# Side-chain preferences of a minibinder against a Eubacteriales protein adenylyltransferase

A tryptophan, its broad indole ring presented on a helix, is the landmark of this site on a protein adenylyltransferase from Eubacteriales. Around it lie arginines, asparagines and other aromatic side chains.

Target sequence: MEYDFYTEKQFSYEGLSLQESVKHLAKFTSDIWQIHPFCEGNTRTTAVFVIKYMKTFGLEVSNDVFAEHSWYFRNALVRANYNNLKNGIHATTEYLELFFSNLLLNTNYELKNRFIHVDYESKLETGNIQSEMKNVLKGKNFTLNFTLEELAILRLIAADPAITQKEIAVKIGKSDRTVKNKMAMLQDKQYIRRMNGKRNGRWEILVELPS

Starting sequence of the 94-residue minibinder: MEELIELLASAGMERERAEEIIERLEAVRGMPSSEEVEDEYEEVIEDIGDGLQEFMSPIEYFELEEELYSVDKEDPDEKVDGLLEIVRRRLARV

This is the structural model for those sequences.
Amino acid sequence: MEYDFYTEKQFSYEGLSLQESVKHLAKFTSDIWQIHPFCEGNTRTTAVFVIKYMKTFGLEVSNDVFAEHSWYFRNALVRANYNNLKNGIHATTEYLELFFSNLLLNTNYELKNRFIHVDYESKLETGNIQSEMKNVLKGKNFTLNFTLEELAILRLIAADPAITQKEIAVKIGKSDRTVKNKMAMLQDKQYIRRMNGKRNGRWEILVELPS
Amino acid sequence: MEELIELLASAGMERERAEEIIERLEAVRGMPSSEEVEDEYEEVIEDIGDGLQEFMSPIEYFELEEELYSVDKEDPDEKVDGLLEIVRRRLARV
């Protein structure tokens, strides 16, 4: 646990697309699970840790998705680390990526255990799953240029257009200066603008967000 | 099948769940092949996993599921026989 915290602490999601961020998070989650790949409790501990970690970006995720799909999550973790060269089975994070896509990007991939198994996968499902992920996100090409941190800030603004930069800083766990810089960048990118037509300033979002 | 219920329970599954699983599988034996019957198999396999995964290592259970999903029979009787044989073989240890 402490090793994985220090390693991930050095990593920055800045500059990563949403797809790249999902892929990295899947790999990180797989790596921390693999350090303690034992029995009961490791998957739940991994889930709790990852939920808390995402909160440090200001990303609030529902425990319900983890609880409802905990079995899929466990199998996806196994598949991310399972190699059986005799049977031509190679580890893949694809299924874990679908889980996190549903969790973070509000996609609606069908999370079924049978899709994870190699016999079913070889028939068509792996190619369809990756193609479906690309197709869903392709229709939102402009929104695909968000970082996770940008998405978190934009969701806070969508929920409360009058939110202050201080409130954003508290919610995403960053300094006031960091948030000020991020907000300036979002304005420069024309993702948001300040509305001053009335006494109370508000933010307007100029781009579409993942639902 | 009392023997299969006892095997599931001995592996750690709650007995009432084991009874329900076996009943659900036996209920489809005389039915024609259909999408609803295939959905029932899938739900039962998931219920087996939900009842057993905490009592098996993640890899052991993943491989059990691999076998269960590999039963390629269209006839419901043959499918149920295949699923039950895998459960019996994997759980009957001494």

The binder faces this tryptophan, Trp71, and its surroundings with helices 3 and 4 and the loop between them. All structures, and whether each change helps or hinders binding, come from computation and have not been checked by experiment. Each variant alters the binder and is compared with the working design, the best one up to that point.

## 1. Positions 42 and 54

Lysine in place of Glu42, with aspartate in place of Glu54, is predicted to be deleterious. Glu42, on helix 3, forms a salt bridge with the target's Arg114, while Glu54, in the loop, lies near the like-charged target residue Glu40. Lysine might repel the arginine, but the variant cannot be placed reliably, and neither change is tested alone.

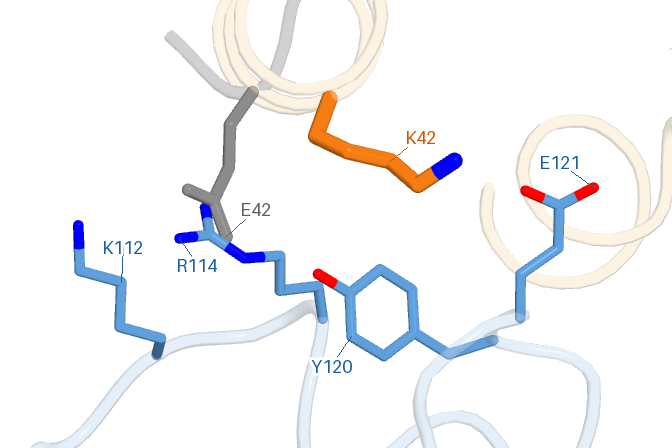
Lysine (orange) in place of Glu42 (gray), with target residues in blue, including Lys112 and Arg114. Throughout, dashed lines are the polar contacts of just the one model drawn; the discussion ignores those that don't recur across predictions.

## 2. Position 66

Serine in place of Glu66 is predicted to boost binding. On helix 4, the glutamate lies against the target's His117 and hydrogen bonds to it. Serine keeps the contact without the bond, and the binder's Phe62 now reaches the target's Ile116, suggesting that a smaller side chain lets the helix settle better. Ser66 enters the working design.

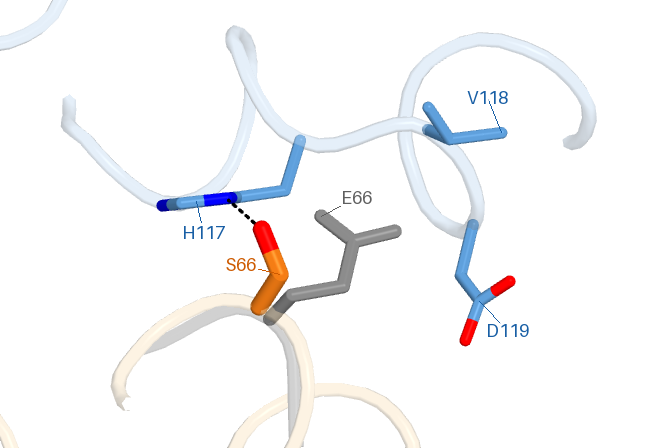
Serine in place of Glu66, beside the target's His117, Val118 and Asp119.

## 3. Positions 49 and 69

With serine in place of Gly49 and phenylalanine in place of Tyr69, the predicted effect is negative. Position 49, on helix 3, loses its marginal contact with the target's Trp71. On helix 4, Phe69 still meets the target's Arg114 and His117 and adds Asn113. Other contacts are mostly gained, so they do not readily explain the decline. Neither change is kept.

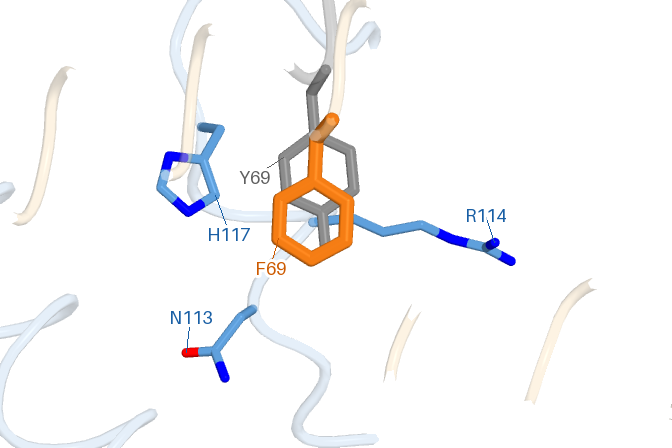
Phenylalanine in place of Tyr69, with the target's Asn113, Arg114 and His117.

## 4. Positions 46 and 62

Isoleucine in place of Glu46, together with leucine in place of Phe62, is predicted to diminish binding sharply. Glu46 rests on the target's Trp71, and Phe62 projects from helix 4 among the target's Asn75, Val78, Arg79, Tyr82, Ile116 and His117. Leucine may underfill this pocket, although the variant has no dependable bound model and either change could be responsible.

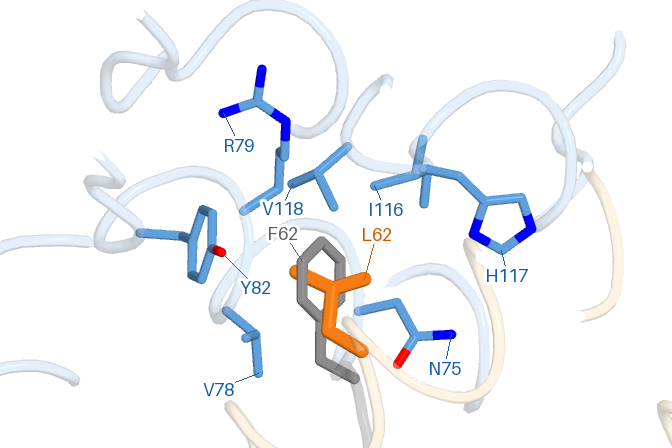
Leucine in place of Phe62, among target residues including Val78, Tyr82 and His117.

## 5. Position 45

Glutamine in place of Ile45 is predicted to be strongly deleterious. The isoleucine only grazes the target's Trp71, and glutamine makes no lasting target contact, so the interface explains little. A hydrophobic side chain here may instead support helix 3 within the binder's fold.

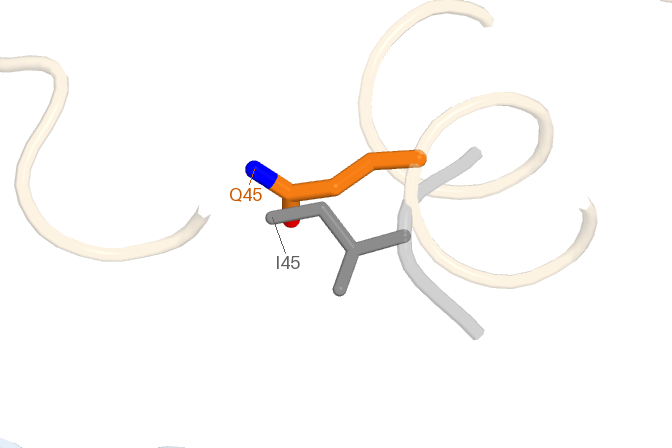
Glutamine in place of Ile45, with no target residue near enough to be drawn.

## 6. Positions 46 and 53

Valine in place of Glu46 and phenylalanine in place of Gln53 have a large negative predicted effect. In the working design, these helix 3 residues respectively touch the target's Trp71 and form a backbone hydrogen bond with its Arg74. The variant's position on the target is uncertain. Both β-branched replacements of Glu46 accompany steep declines, perhaps because such residues suit helices poorly, but neither is isolated.

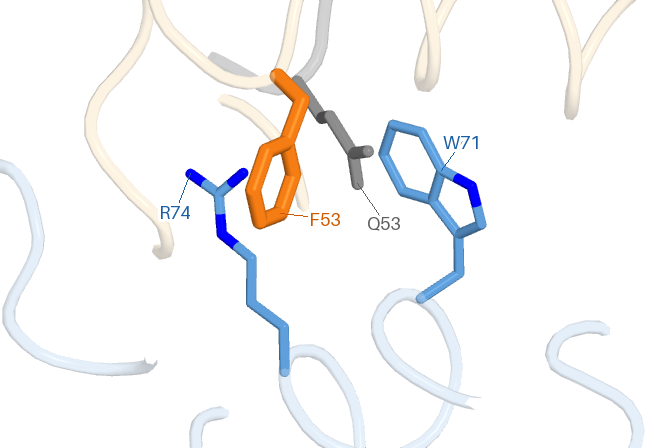
Phenylalanine in place of Gln53, near the target's Trp71 and Arg74.

## 7. Position 59

Leucine in place of Ile59 is predicted to diminish binding. This helix 4 side chain shifts its contact from the target's Phe38 to its Tyr82. Since the two isomers are similarly hydrophobic, shape probably makes the difference, and Ile59 stays.

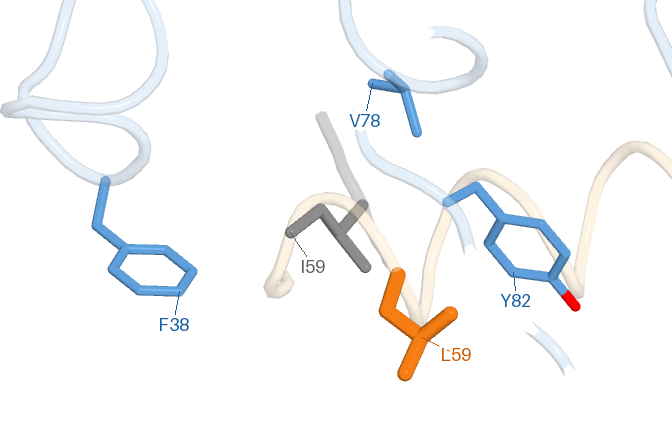
Leucine in place of Ile59, with the target's Phe38, Val78 and Tyr82.

## 8. Positions 56 and 63

The predicted effect of leucine in place of Met56 and aspartate in place of Glu63 is negative. Loop residue 56 loses its backbone hydrogen bond with the target's Arg74. On helix 4, the shorter Asp63 still hydrogen bonds to the target's Tyr82 but no longer lies against it. Either loss could matter.

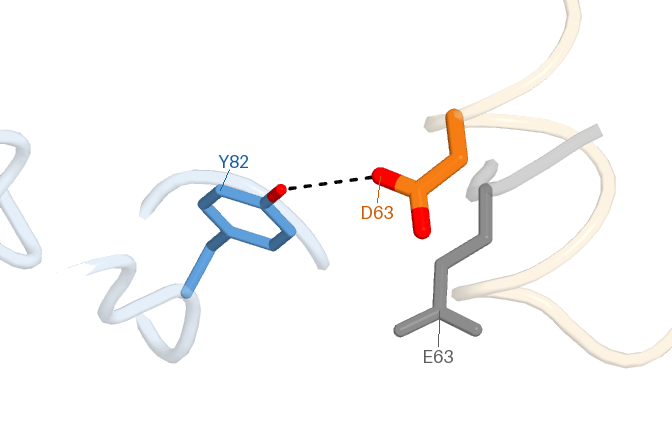
Aspartate in place of Glu63, beside the target's Tyr82.

## 9. Positions 50 and 63

Proline in place of Asp50, combined with tryptophan in place of Glu63, is predicted to be highly deleterious. Pro50 makes fuller contact with the target's Trp71 but may distort helix 3, since proline lacks a backbone amide hydrogen. Trp63 touches the target's Tyr82 without the glutamate's hydrogen bond. The two effects cannot be separated.

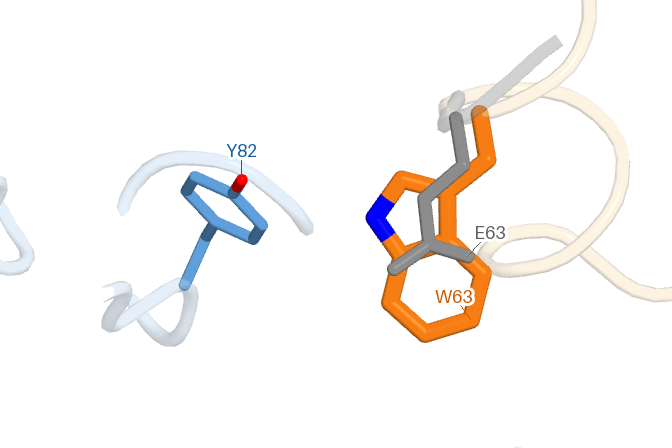
Tryptophan in place of Glu63, beside the target's Tyr82.

## 10. Position 50

Glutamine in place of Asp50 is predicted to be beneficial. Where aspartate only brushes the target's Trp71, the longer, neutral glutamine rests against it, plausibly a better match for an indole. The binder's Glu65 gains hydrogen bonds to the target's Trp71 and Asn113, although binder residues Met56 and Pro58 lose contacts with the target's Arg74. Gln50 joins Ser66 in the working design.

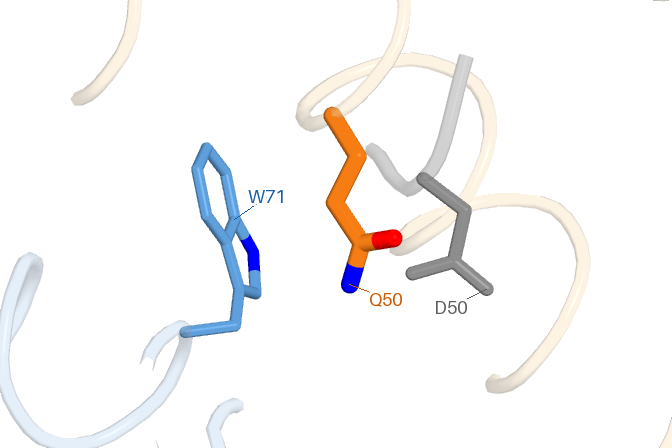
Glutamine in place of Asp50, next to the target's Trp71.

## 11. Position 66

For tyrosine in place of Ser66, the predicted effect is negative. In the current working design, serine hydrogen bonds to the target's His117. Tyrosine still touches that histidine and extends to the target's Asn87 and Ile89, but forfeits the bond. As serine outranks both glutamate and tyrosine, this position appears to prefer a small residue.

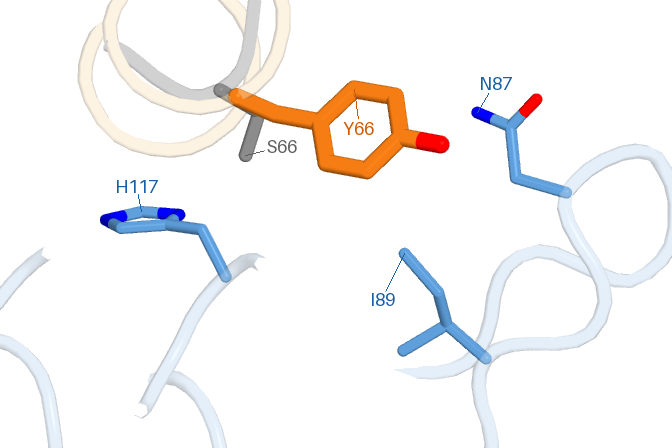
Tyrosine in place of Ser66, with the target's Asn87, Ile89 and His117.

## 12. Position 62

Arginine in place of Phe62 is predicted to diminish binding greatly. The phenyl ring sits among the target's Val78, Arg79, Tyr82, Ile116 and His117, whereas the variant yields no trustworthy complex. A positive charge is probably ill suited to a largely nonpolar pocket bordered by another arginine.

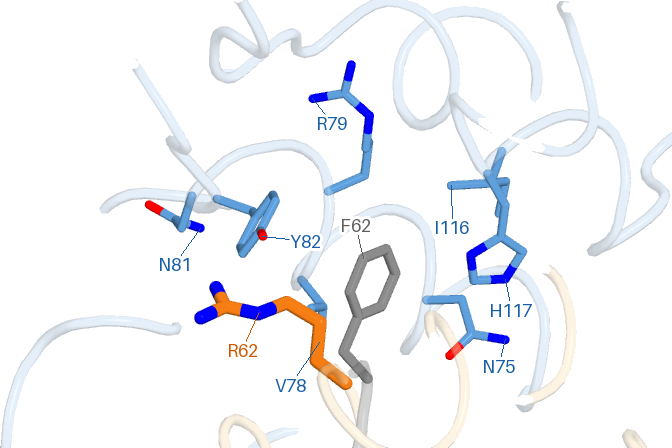
Arginine in place of Phe62, among target residues including Val78, Arg79 and Tyr82.

## 13. Position 58

Phenylalanine in place of Pro58 is predicted to be deleterious. Early in helix 4, proline meets the target's Trp33 and Phe38. Phenylalanine retains both and adds the target's Pro37 and Val78, so broader contact is not enough. The compact, rigid proline may fit better or help define the start of the helix.

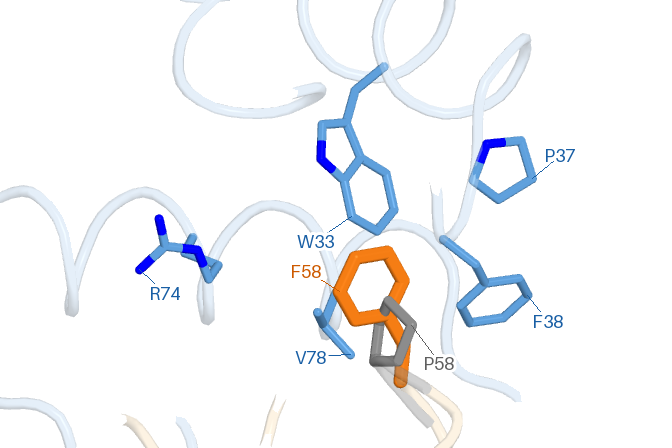
Phenylalanine in place of Pro58, with target residues including Trp33, Pro37 and Phe38.

## 14. Position 69

Isoleucine in place of Tyr69 is predicted to be neutral. It gives up the tyrosine's hydrogen bond to the target's Asn113 but remains against the target's Arg114 and His117. An aromatic ring thus seems dispensable here, though the working design retains Tyr69.

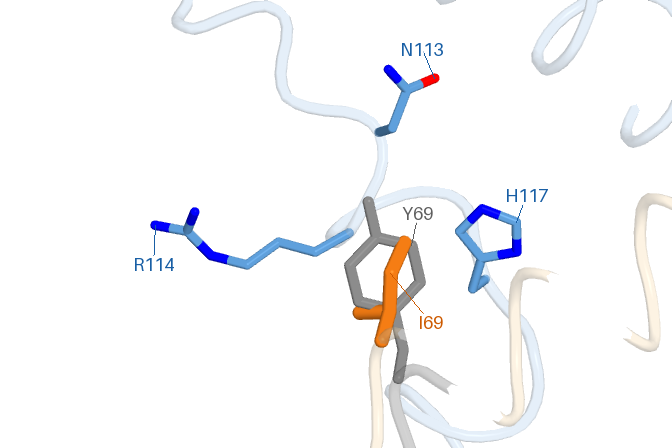
Isoleucine in place of Tyr69, with the target's Asn113, Arg114 and His117.

## 15. Position 39

Asparagine in place of Asp39 leaves predicted binding essentially unchanged. Either helix 3 side chain only skims the target's Lys112, which may be why removing the charge matters little. The change is not carried forward.

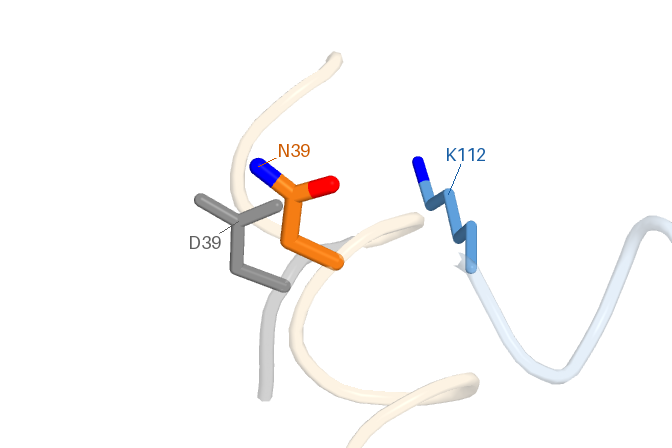
Asparagine in place of Asp39, near the target's Lys112.

## 16. Positions 63 and 66

With phenylalanine in place of Glu63 and tyrosine in place of Ser66, the predicted effect is strongly negative. The replaced residues hydrogen bond to the target's Tyr82 and His117, respectively, and no reliable arrangement emerges for the variant. The decline exceeds that for Tyr66 alone, suggesting that Phe63 adds a cost, by itself or through crowding with the new tyrosine.

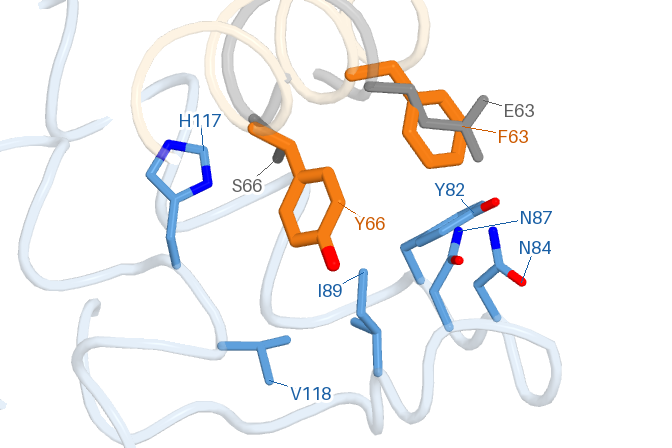
Phenylalanine in place of Glu63 and tyrosine in place of Ser66, with target residues including Tyr82 and His117.

## 17. Positions 42 and 61

Glycine in place of Glu42, with aspartate in place of Tyr61, is predicted to boost binding. Position 42 loses its salt bridges with the target's Lys112 and Arg114. On helix 4, position 61 trades packing and a hydrogen bond with the target's Trp71 for a salt bridge with its Arg74. This charge pair may outweigh the losses, but neither change can be credited separately. Both enter the working design.

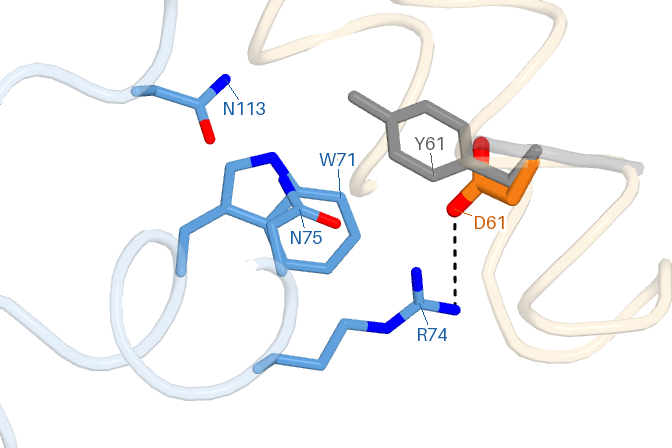
Aspartate in place of Tyr61, with target residues including Trp71 and Arg74.

## 18. Position 65

Tryptophan in place of Glu65 is predicted to be severely deleterious. From helix 4, the glutamate hydrogen bonds to the target's Trp71, Asn75, Asn113 and His117. Tryptophan touches the same residues but bonds to none, and the binder's Ser66 loses its bond to the histidine. Bulk apparently cannot replace this polar network, and Glu65 stays.

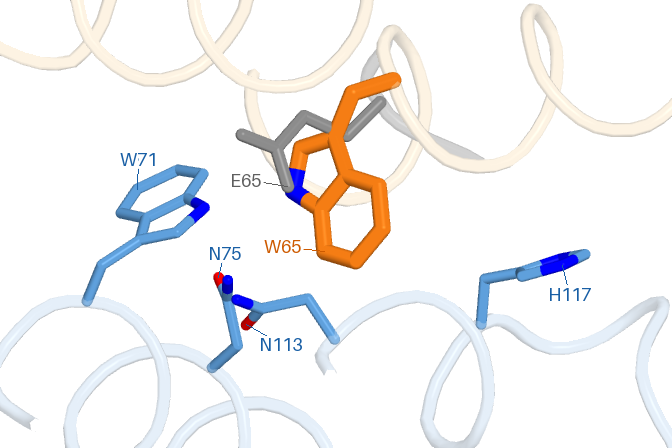
Tryptophan in place of Glu65, amid the target's Trp71, Asn75, Asn113 and His117.

## What the predictions favor

The best design overall carries Gly42, Gln50, Asp61 and Ser66. Its interface is modelled with confidence, and it is predicted to bind far better than the starting design.

Final sequence: MEELIELLASAGMERERAEEIIERLEAVRGMPSSEEVEDEYGEVIEDIGQGLQEFMSPIEDFELESELYSVDKEDPDEKVDGLLEIVRRRLARV

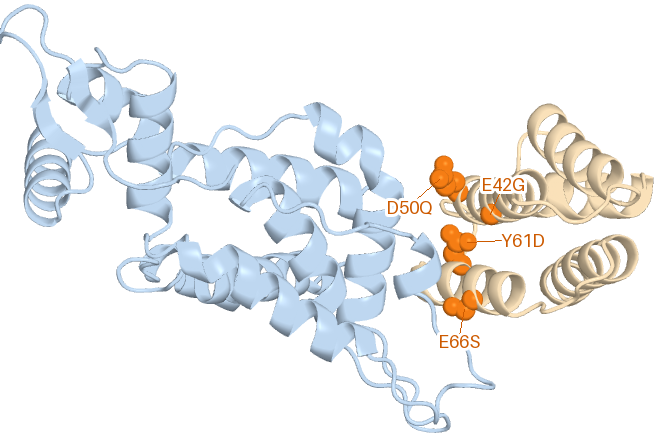
The final complex, with the target pale blue, the binder pale orange and side chains that differ from the start as orange spheres.

The predictions favor an interface carried by helix 4, with phenylalanine at position 62 in the pocket around the target's Val78 and Tyr82, and glutamate at 65 linking the target's Trp71, Asn75, Asn113 and His117. Nearby, they prefer proline at 58, isoleucine at 59 and a small serine at 66, while 69 accepts tyrosine or isoleucine. On helix 3, they favor glutamine at 50 against the target's Trp71 and hydrophobic isoleucine at 45. Evidence from paired changes, which is less certain, supports glutamate at 46 and 63, and aspartate at 61, facing the target's Arg74, together with glycine at 42.

The same predictions argue against a positive charge at 62, a polar residue such as glutamine at 45, and large aromatic side chains at 58, 65 or 66, even where these touch more of the target.